Q: The target is a DUF305 domain-containing protein from Hyphomicrobiales: MKKLGQFAFAATLLVVGSLPAVAQQAQTTPSGGSMQGMSDKNMNPFQKDAMSAMDKMNKSMMQGMMDADPEMAWMKGMAAHHQGAIDMSEALLKNTKDGETAKEARKTIQQNEKDLKELQAKMKKEDKKEDKKG

The starting minibinder is: MSRREERRERLREFRRLMAQHFARFQQDMQFFLRIFERAEEQANDEEQRKAIEEMFEKFLGMDSEFFKLFERVLRQ

The two are predicted to dock like this:
């Protein structure tokens, strides 16, 4: 699955743009009600945790992007991504026996935790600046 | 230095921040795809597989909206 190209825009504007072939492959309509019934008996702990983390991330990103200030909206959306990456990596780490996969998950957690703290600190400073503009 | 110059400097700094975090986002996208594939491979039936694929499809839609926001910030 290839999503790299759609985000290399900063230097290259190389946006793959279209919904990827992977998205086309993954584009299926779930049967109604299966989502709710799957939490207990049909999905294993990894599947439940991963899907829950991704769903939470999608919701949080949408909510963060609603801020009227475009810079704050972007920072909130990116912060939601960092947290989602941490949550999904933790789901994988809890449920993998593969050492290489666990190492990748730990690295992803560490990197996103650092970036999240940086972004939260910046958002906090921007809020205080706005309050003191009087 | 003028107020206009200070504003340009802040915008350059914010764009640098955005580029840095966006690079992380791109790396995480590859990792998310791997997580999704692993979850899909563990599916017991087609309904479960489709539910997992639908969740990832929602993410791809959110990703598209986030990219539009990113462009809007760059144009200000």
């Amino acid at each position: 699955m290839k999503k790299l190209g759609q985000f290399a825009f900063a230097a290259t504007l190389l946006v793959v743009g279209s919904l990827p072939a992977v998205a086309q492959q993954a584009q299926t309509t779930p049967s109604g009600g299966s989502m709710q019934g799957m939490s207990d008996k049909n999905m294993n702990p990894f599947q439940k945790d991963a899907m829950s983390a991704m769903d939470k991330m999608n919701k949080s990103m949408m909510q963060g992007m609603m801020d009227a200030d475009p810079e704050m909206a972007w920072m909130k959306g990116m912060a939601a991504h960092h947290q989602g990456a941490i949550d999904m990596s933790e789901a994988l780490l809890k449920n993998t026996k593969d050492g290489e996969t666990a190492k990748e998950a730990r690295k992803t957690i560490q990197q996103n935790e650092k970036d999240l703290k940086e972004l939260q600190a910046k958002m906090k400073k921007e809020d205080k600046k706005e309050d003191k503009k009087g | 230095m003028s107020r206009r110059e200070e504003r340009r400097e802040r915008l350059r700094e914010f764009r640098r921040l955005m580029a840095q975090h966006f690079a992380r986002f791109q790396q995480d996208m590859q990792f998310f795809l791997r997580i999704f594939e692993r979850a899909e491979e563990q599916a017991n039936d087609e309904e479960q597989r489709k539910a997992i694929e639908e969740m990832f499809e929602k993410f791809l839609g959110m990703d598209s909206e986030f990219f539009k926001l990113f462009e809007r910030v760059l144009r200000q």

A: All structures and effects here are computed predictions, not measurements.

Q: What do the binder swaps D28E and Q48F do?

A: D28 hydrogen-bonds to target H81 and N112, and Q48 to target Q47 and the N42 backbone. Predicted affinity is far lower. E28 keeps its bonds while F48 loses both, a plausible cost, though the swaps act together.

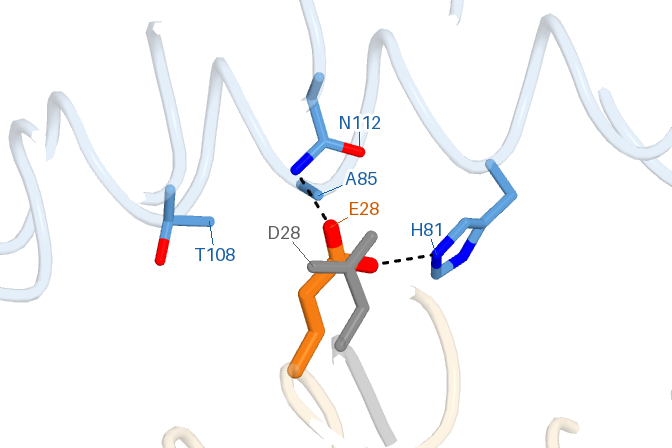
D28E beside target H81 and N112, with the old side chain gray, the new orange and the target blue. Dashes in these pictures mark polar contacts in a single prediction; the text follows the consensus of the predictions, so the two can differ.

Q: And Q20E with L69V?

A: Q20 grazes target E118; L69 rests on target M65, A73 and W74. Expected binding hardly changes. V69 keeps those partners, and E20 seems tolerated near the like-charged E118.

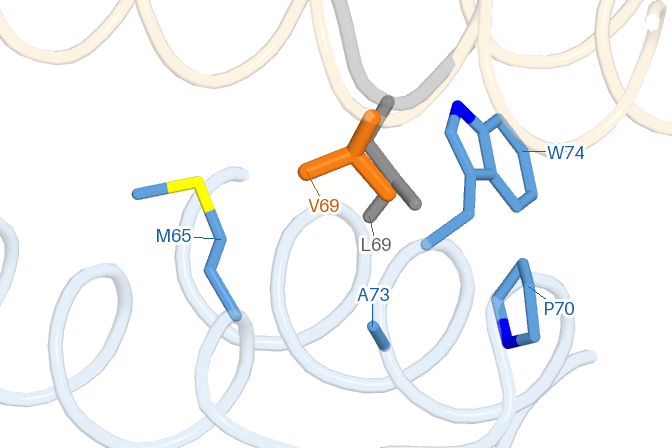
L69V beside target M65, A73 and W74.

Q: What about F14H with F66A?

A: F14 touches target E71, W74 and M75; F66 touches target M61, M65, W74, G77 and M78. The pair is expected to hurt. H14 hydrogen-bonds to target E71 and E126, but A66 scarcely reaches anything, so lost hydrophobic packing probably dominates.

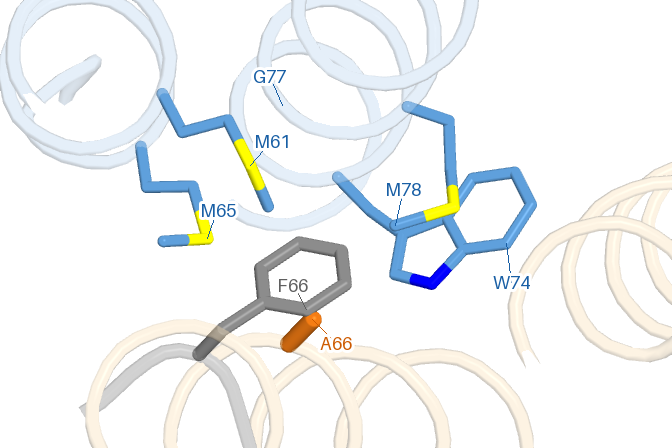
F66A beside target M61, M65, W74 and M78.

Q: How does F32W fare?

A: F32 sits against target M57, A85 and M88. This mutant is expected to be a weaker binder. W32 lies instead on target M88, S89 and L92 and the binder shifts, suggesting the larger ring doesn't fit the original spot.

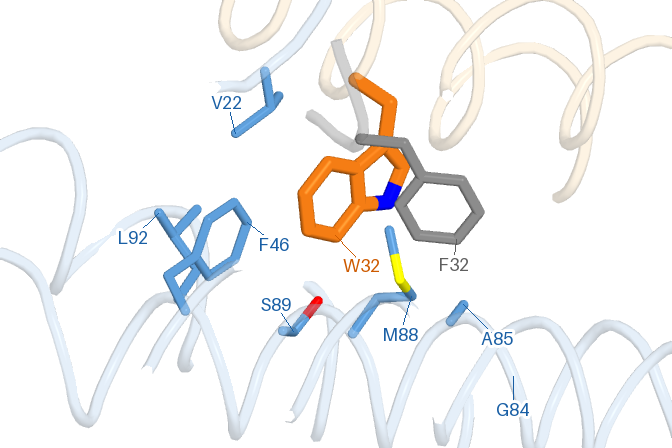
F32W beside target A85, M88, S89 and L92.

Q: And L17N with R24L?

A: L17 contacts target L119 and K122. R24 contacts target H82 and N112, hydrogen-bonds to Q111 and forms a salt bridge with D115. Predicted affinity holds steady. N17 makes little contact, while L24 lies along target Q111, N112 and D115, so the bridge appears dispensable.

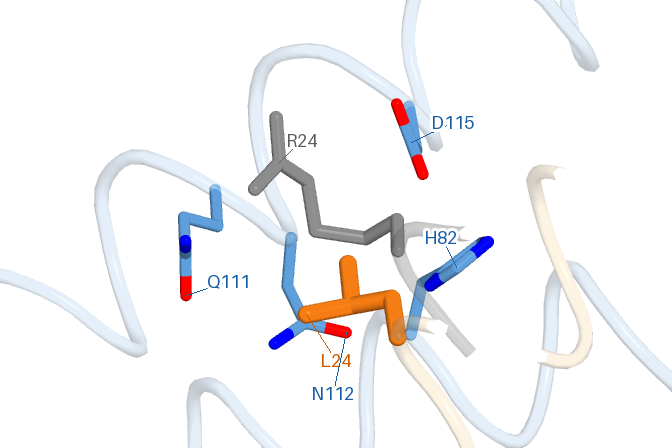
R24L beside target Q111, N112 and D115.

Q: What happens with I35T and F70I?

A: I35 meets target F46, M88 and L92; F70 meets target W74. The swaps are predicted to impair binding. I70 keeps its partner, but T35 loses M88, and a small polar residue may suit that greasy patch poorly.

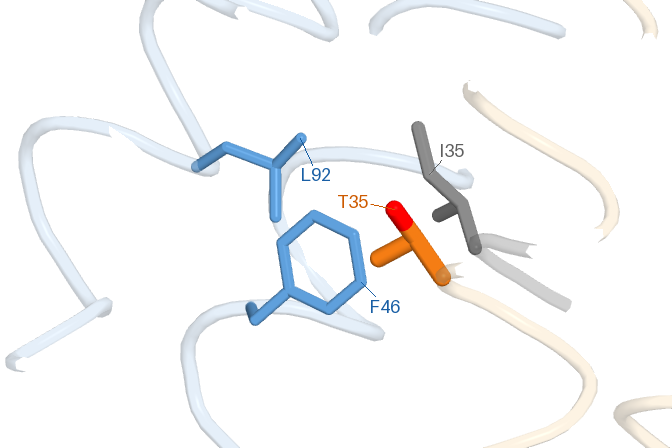
I35T beside target F46 and L92, with the old binder laid onto the new pose.

Q: And R24K with V73A?

A: R24 pairs with target D115, and V73 covers target P70 and E71. By the model, this mutant is less likely to bind. K24 keeps only D115, and A73 trades its partners for target W74. Either loss could contribute.

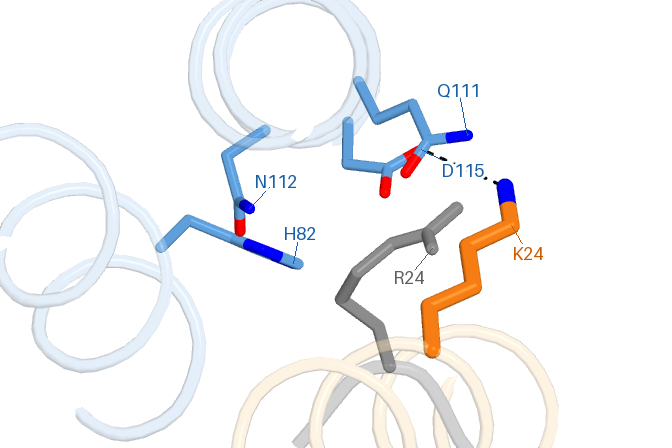
R24K beside target H82, Q111, N112 and D115.

Q: What about F32M with F66L?

A: F32 occupies the patch around target M57 and M88, and F66 the one around target M61 and W74. The pair is predicted to improve binding and becomes the working design. Both new residues keep all the old partners. Slimmer, flexible side chains may settle more easily among methionines, though neither swap can be credited alone.

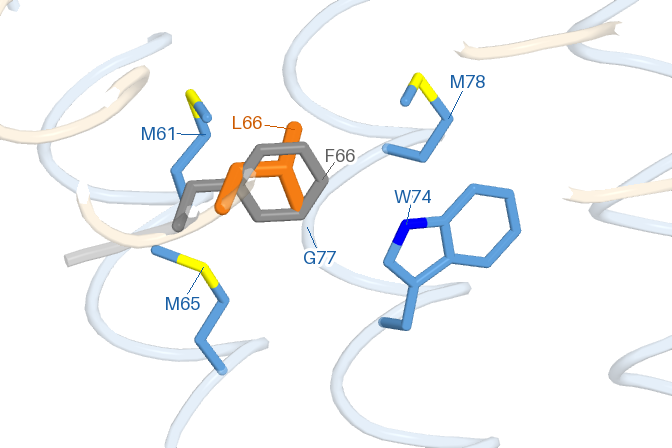
F66L beside target M61, M65, W74 and M78.

Q: On that background, what do R24F and F31K do?

A: R24 bonds to target Q111 and D115; F31 spans target S89, L92, E104, A105 and T108. They are expected to hurt badly. F24 still touches both partners without bonding, while K31 has no stable contact. Vacating the ring's broad footprint is a likely cost.

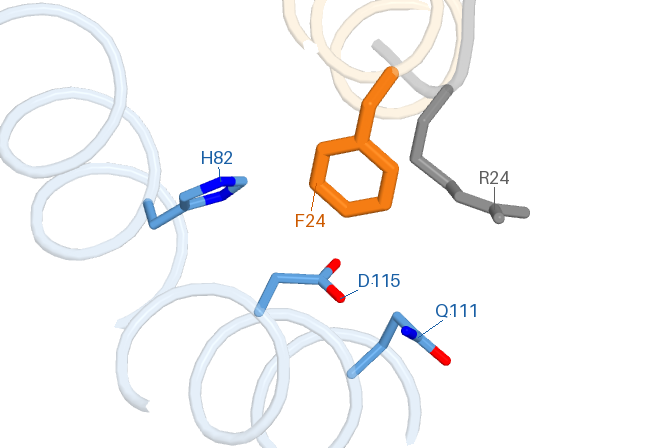
R24F beside target H82, Q111 and D115, with the old binder laid onto the new pose.

Q: And E47R with V73I?

A: E47 has no lasting contact; V73 touches target P70 and E71. Predicted binding is about the same. R47 only brushes the target, and I73 adds target W74, apparently to little effect.

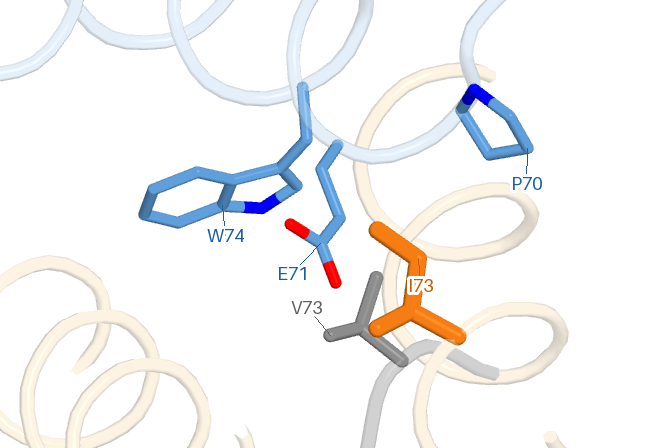
V73I beside target P70, E71 and W74.

Q: What does L69I do?

A: L69 lies on target M65, A73 and W74. The model puts this mutant level with the working design. I69 keeps them and adds target P70; as with valine, another branched hydrophobic residue seems adequate.

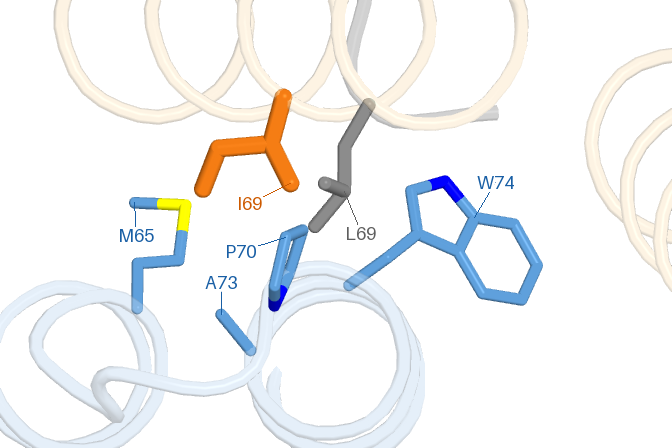
L69I beside target M65, P70, A73 and W74.

Q: How about F59E?

A: F59 leans on target M54, M57 and H81. Predicted affinity is lower. E59 hydrogen-bonds to target N58 but loses M57 and H81 and approaches target D55. Charge repulsion and a poor match to the methionines probably outweigh the new bonding.

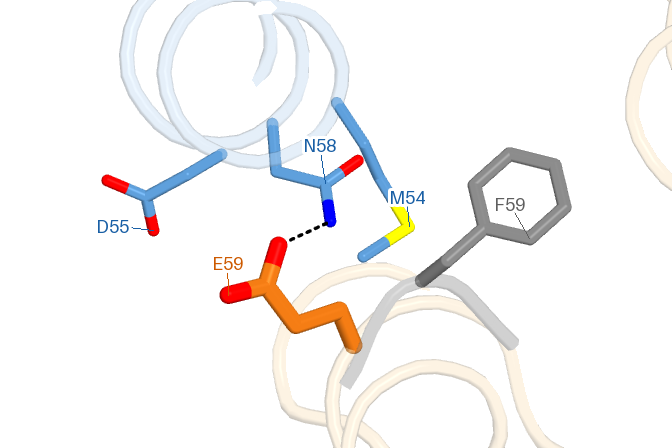
F59E beside target M54, D55 and N58, with the old binder laid onto the new pose.

Q: And A43P with L66V?

A: A43, in the binder's loop, grazes target Q47; L66 fills the patch around target M61 and W74. A much weaker binder is expected. P43 makes no stable contact and V66 retains only target M65. Valine is probably too short, though proline may also distort the loop.

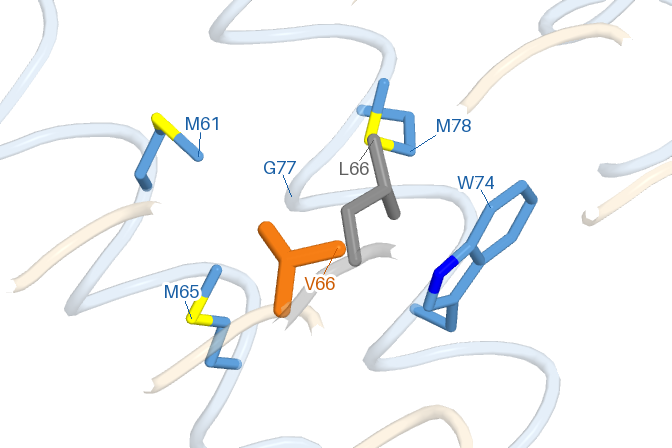
L66V beside target M61, M65, W74 and M78.

Q: What about R24N alone?

A: R24 engages target H82, Q111 and D115. Expected affinity is essentially unchanged. N24 only skims the last two, again suggesting that the salt bridge adds little.

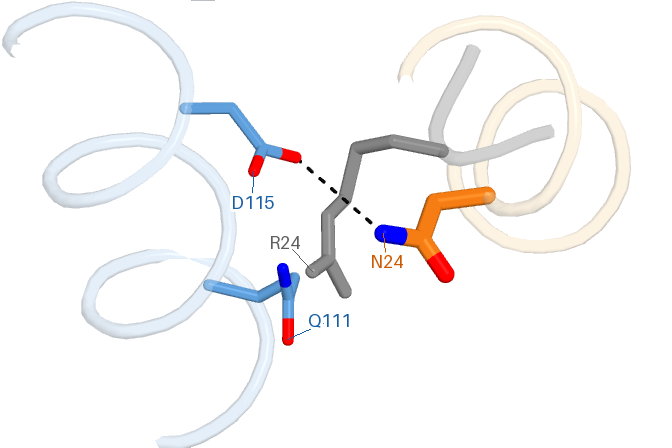
R24N beside target Q111 and D115, with the old binder laid onto the new pose.

Q: And F25Q with M32A?

A: F25 contacts target M78 and H81; M32 contacts target M57, A85 and M88. Modelled binding stays much the same. Q25 keeps both partners, but A32 merely grazes M88. The contacts don't explain why that loss is tolerated.

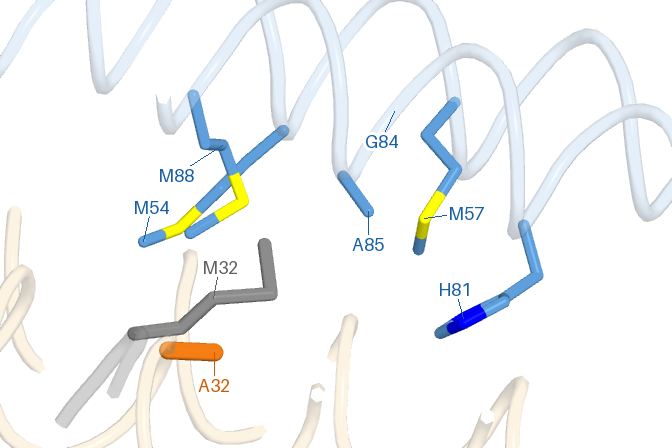
M32A beside target M57, A85 and M88.

Q: What does A51S do?

A: A51 has no consistent target partner. The swap is expected neither to help nor to hurt. S51 just brushes target M43, probably too peripheral a contact to matter.

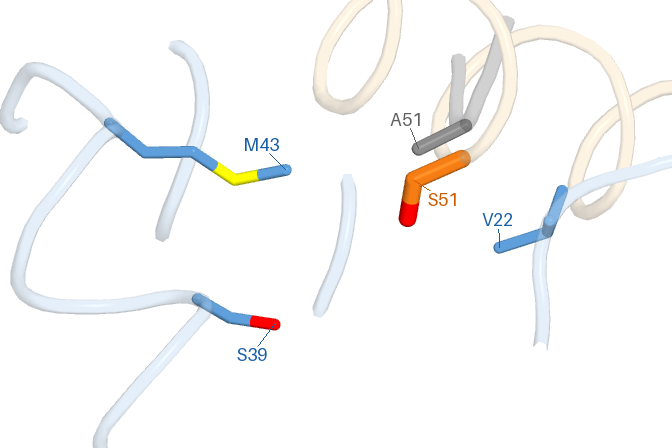
A51S beside target V22, S39 and M43.

Q: And D28E with E65D?

A: D28 touches target H81 and A85 and hydrogen-bonds to N112; E65 touches target M65. Predicted affinity barely moves. E28 bonds instead to target H81 and H82, while D65 nearly loses contact. That hints that Q48F drove the earlier drop, although the background differs.

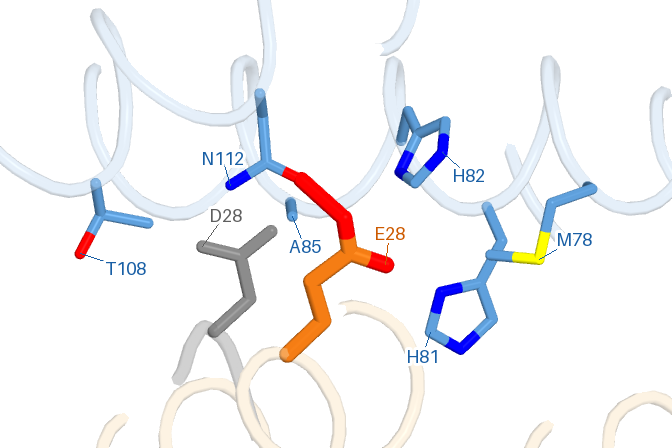
D28E beside target H81, H82, A85 and N112.

Q: How does F59V fare?

A: F59 sits on target M54, M57 and H81. This mutant is expected to be a stronger binder and becomes the working design. V59 keeps both methionines, gives up H81 and gains a backbone hydrogen bond with target N58. A compact residue may let the helix seat better, without glutamate's charge.

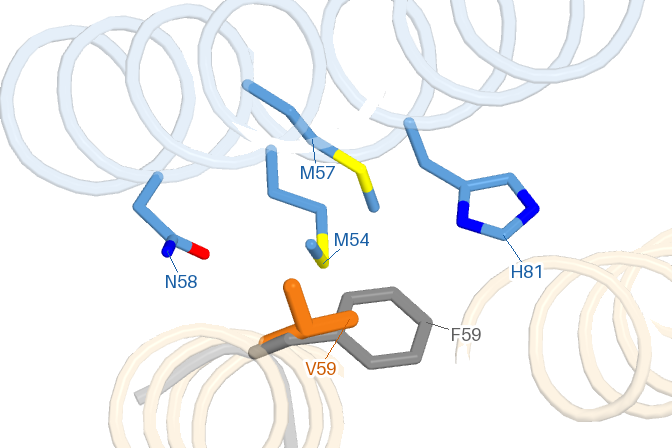
F59V beside target M54, M57, N58 and H81.

Q: Which design is best overall?

A: The one carrying F32M, F66L and F59V, with a confidently modelled interface and predicted affinity far above the start: MSRREERRERLREFRRLMAQHFARFQQDMQFMLRIFERAEEQANDEEQRKAIEEMFEKVLGMDSELFKLFERVLRQ

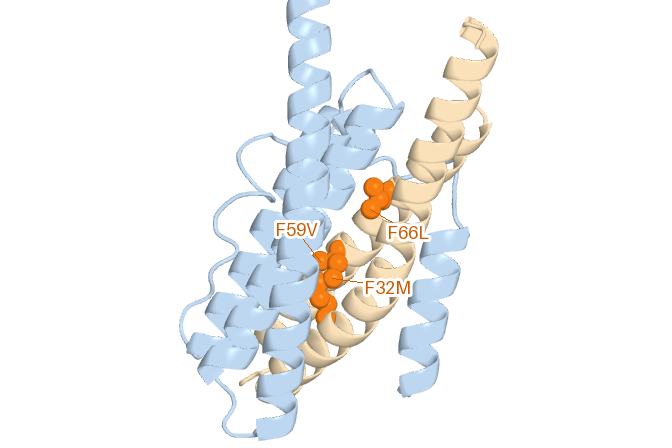
The final complex, with the target pale blue, the binder pale orange and the changed side chains as orange spheres.

Q: What does this target want from a binder?

A: The predictions favor two helices laying moderately sized hydrophobic side chains against its methionine-rich surface. On the binder, that means valine at 59, and leucine at 66 paired with methionine at 32. They also favor keeping aromatic F14 and F31, hydrophobic I35 and hydrogen-bonding Q48, though that evidence comes from paired swaps.

Binder position 28 appears to accept either acidic residue, 69 takes leucine, isoleucine or valine, and 24 can do without its salt bridge. The predictions argue against tryptophan at 32, glutamate at 59 near target D55, and probably anything as short as alanine or valine at 66.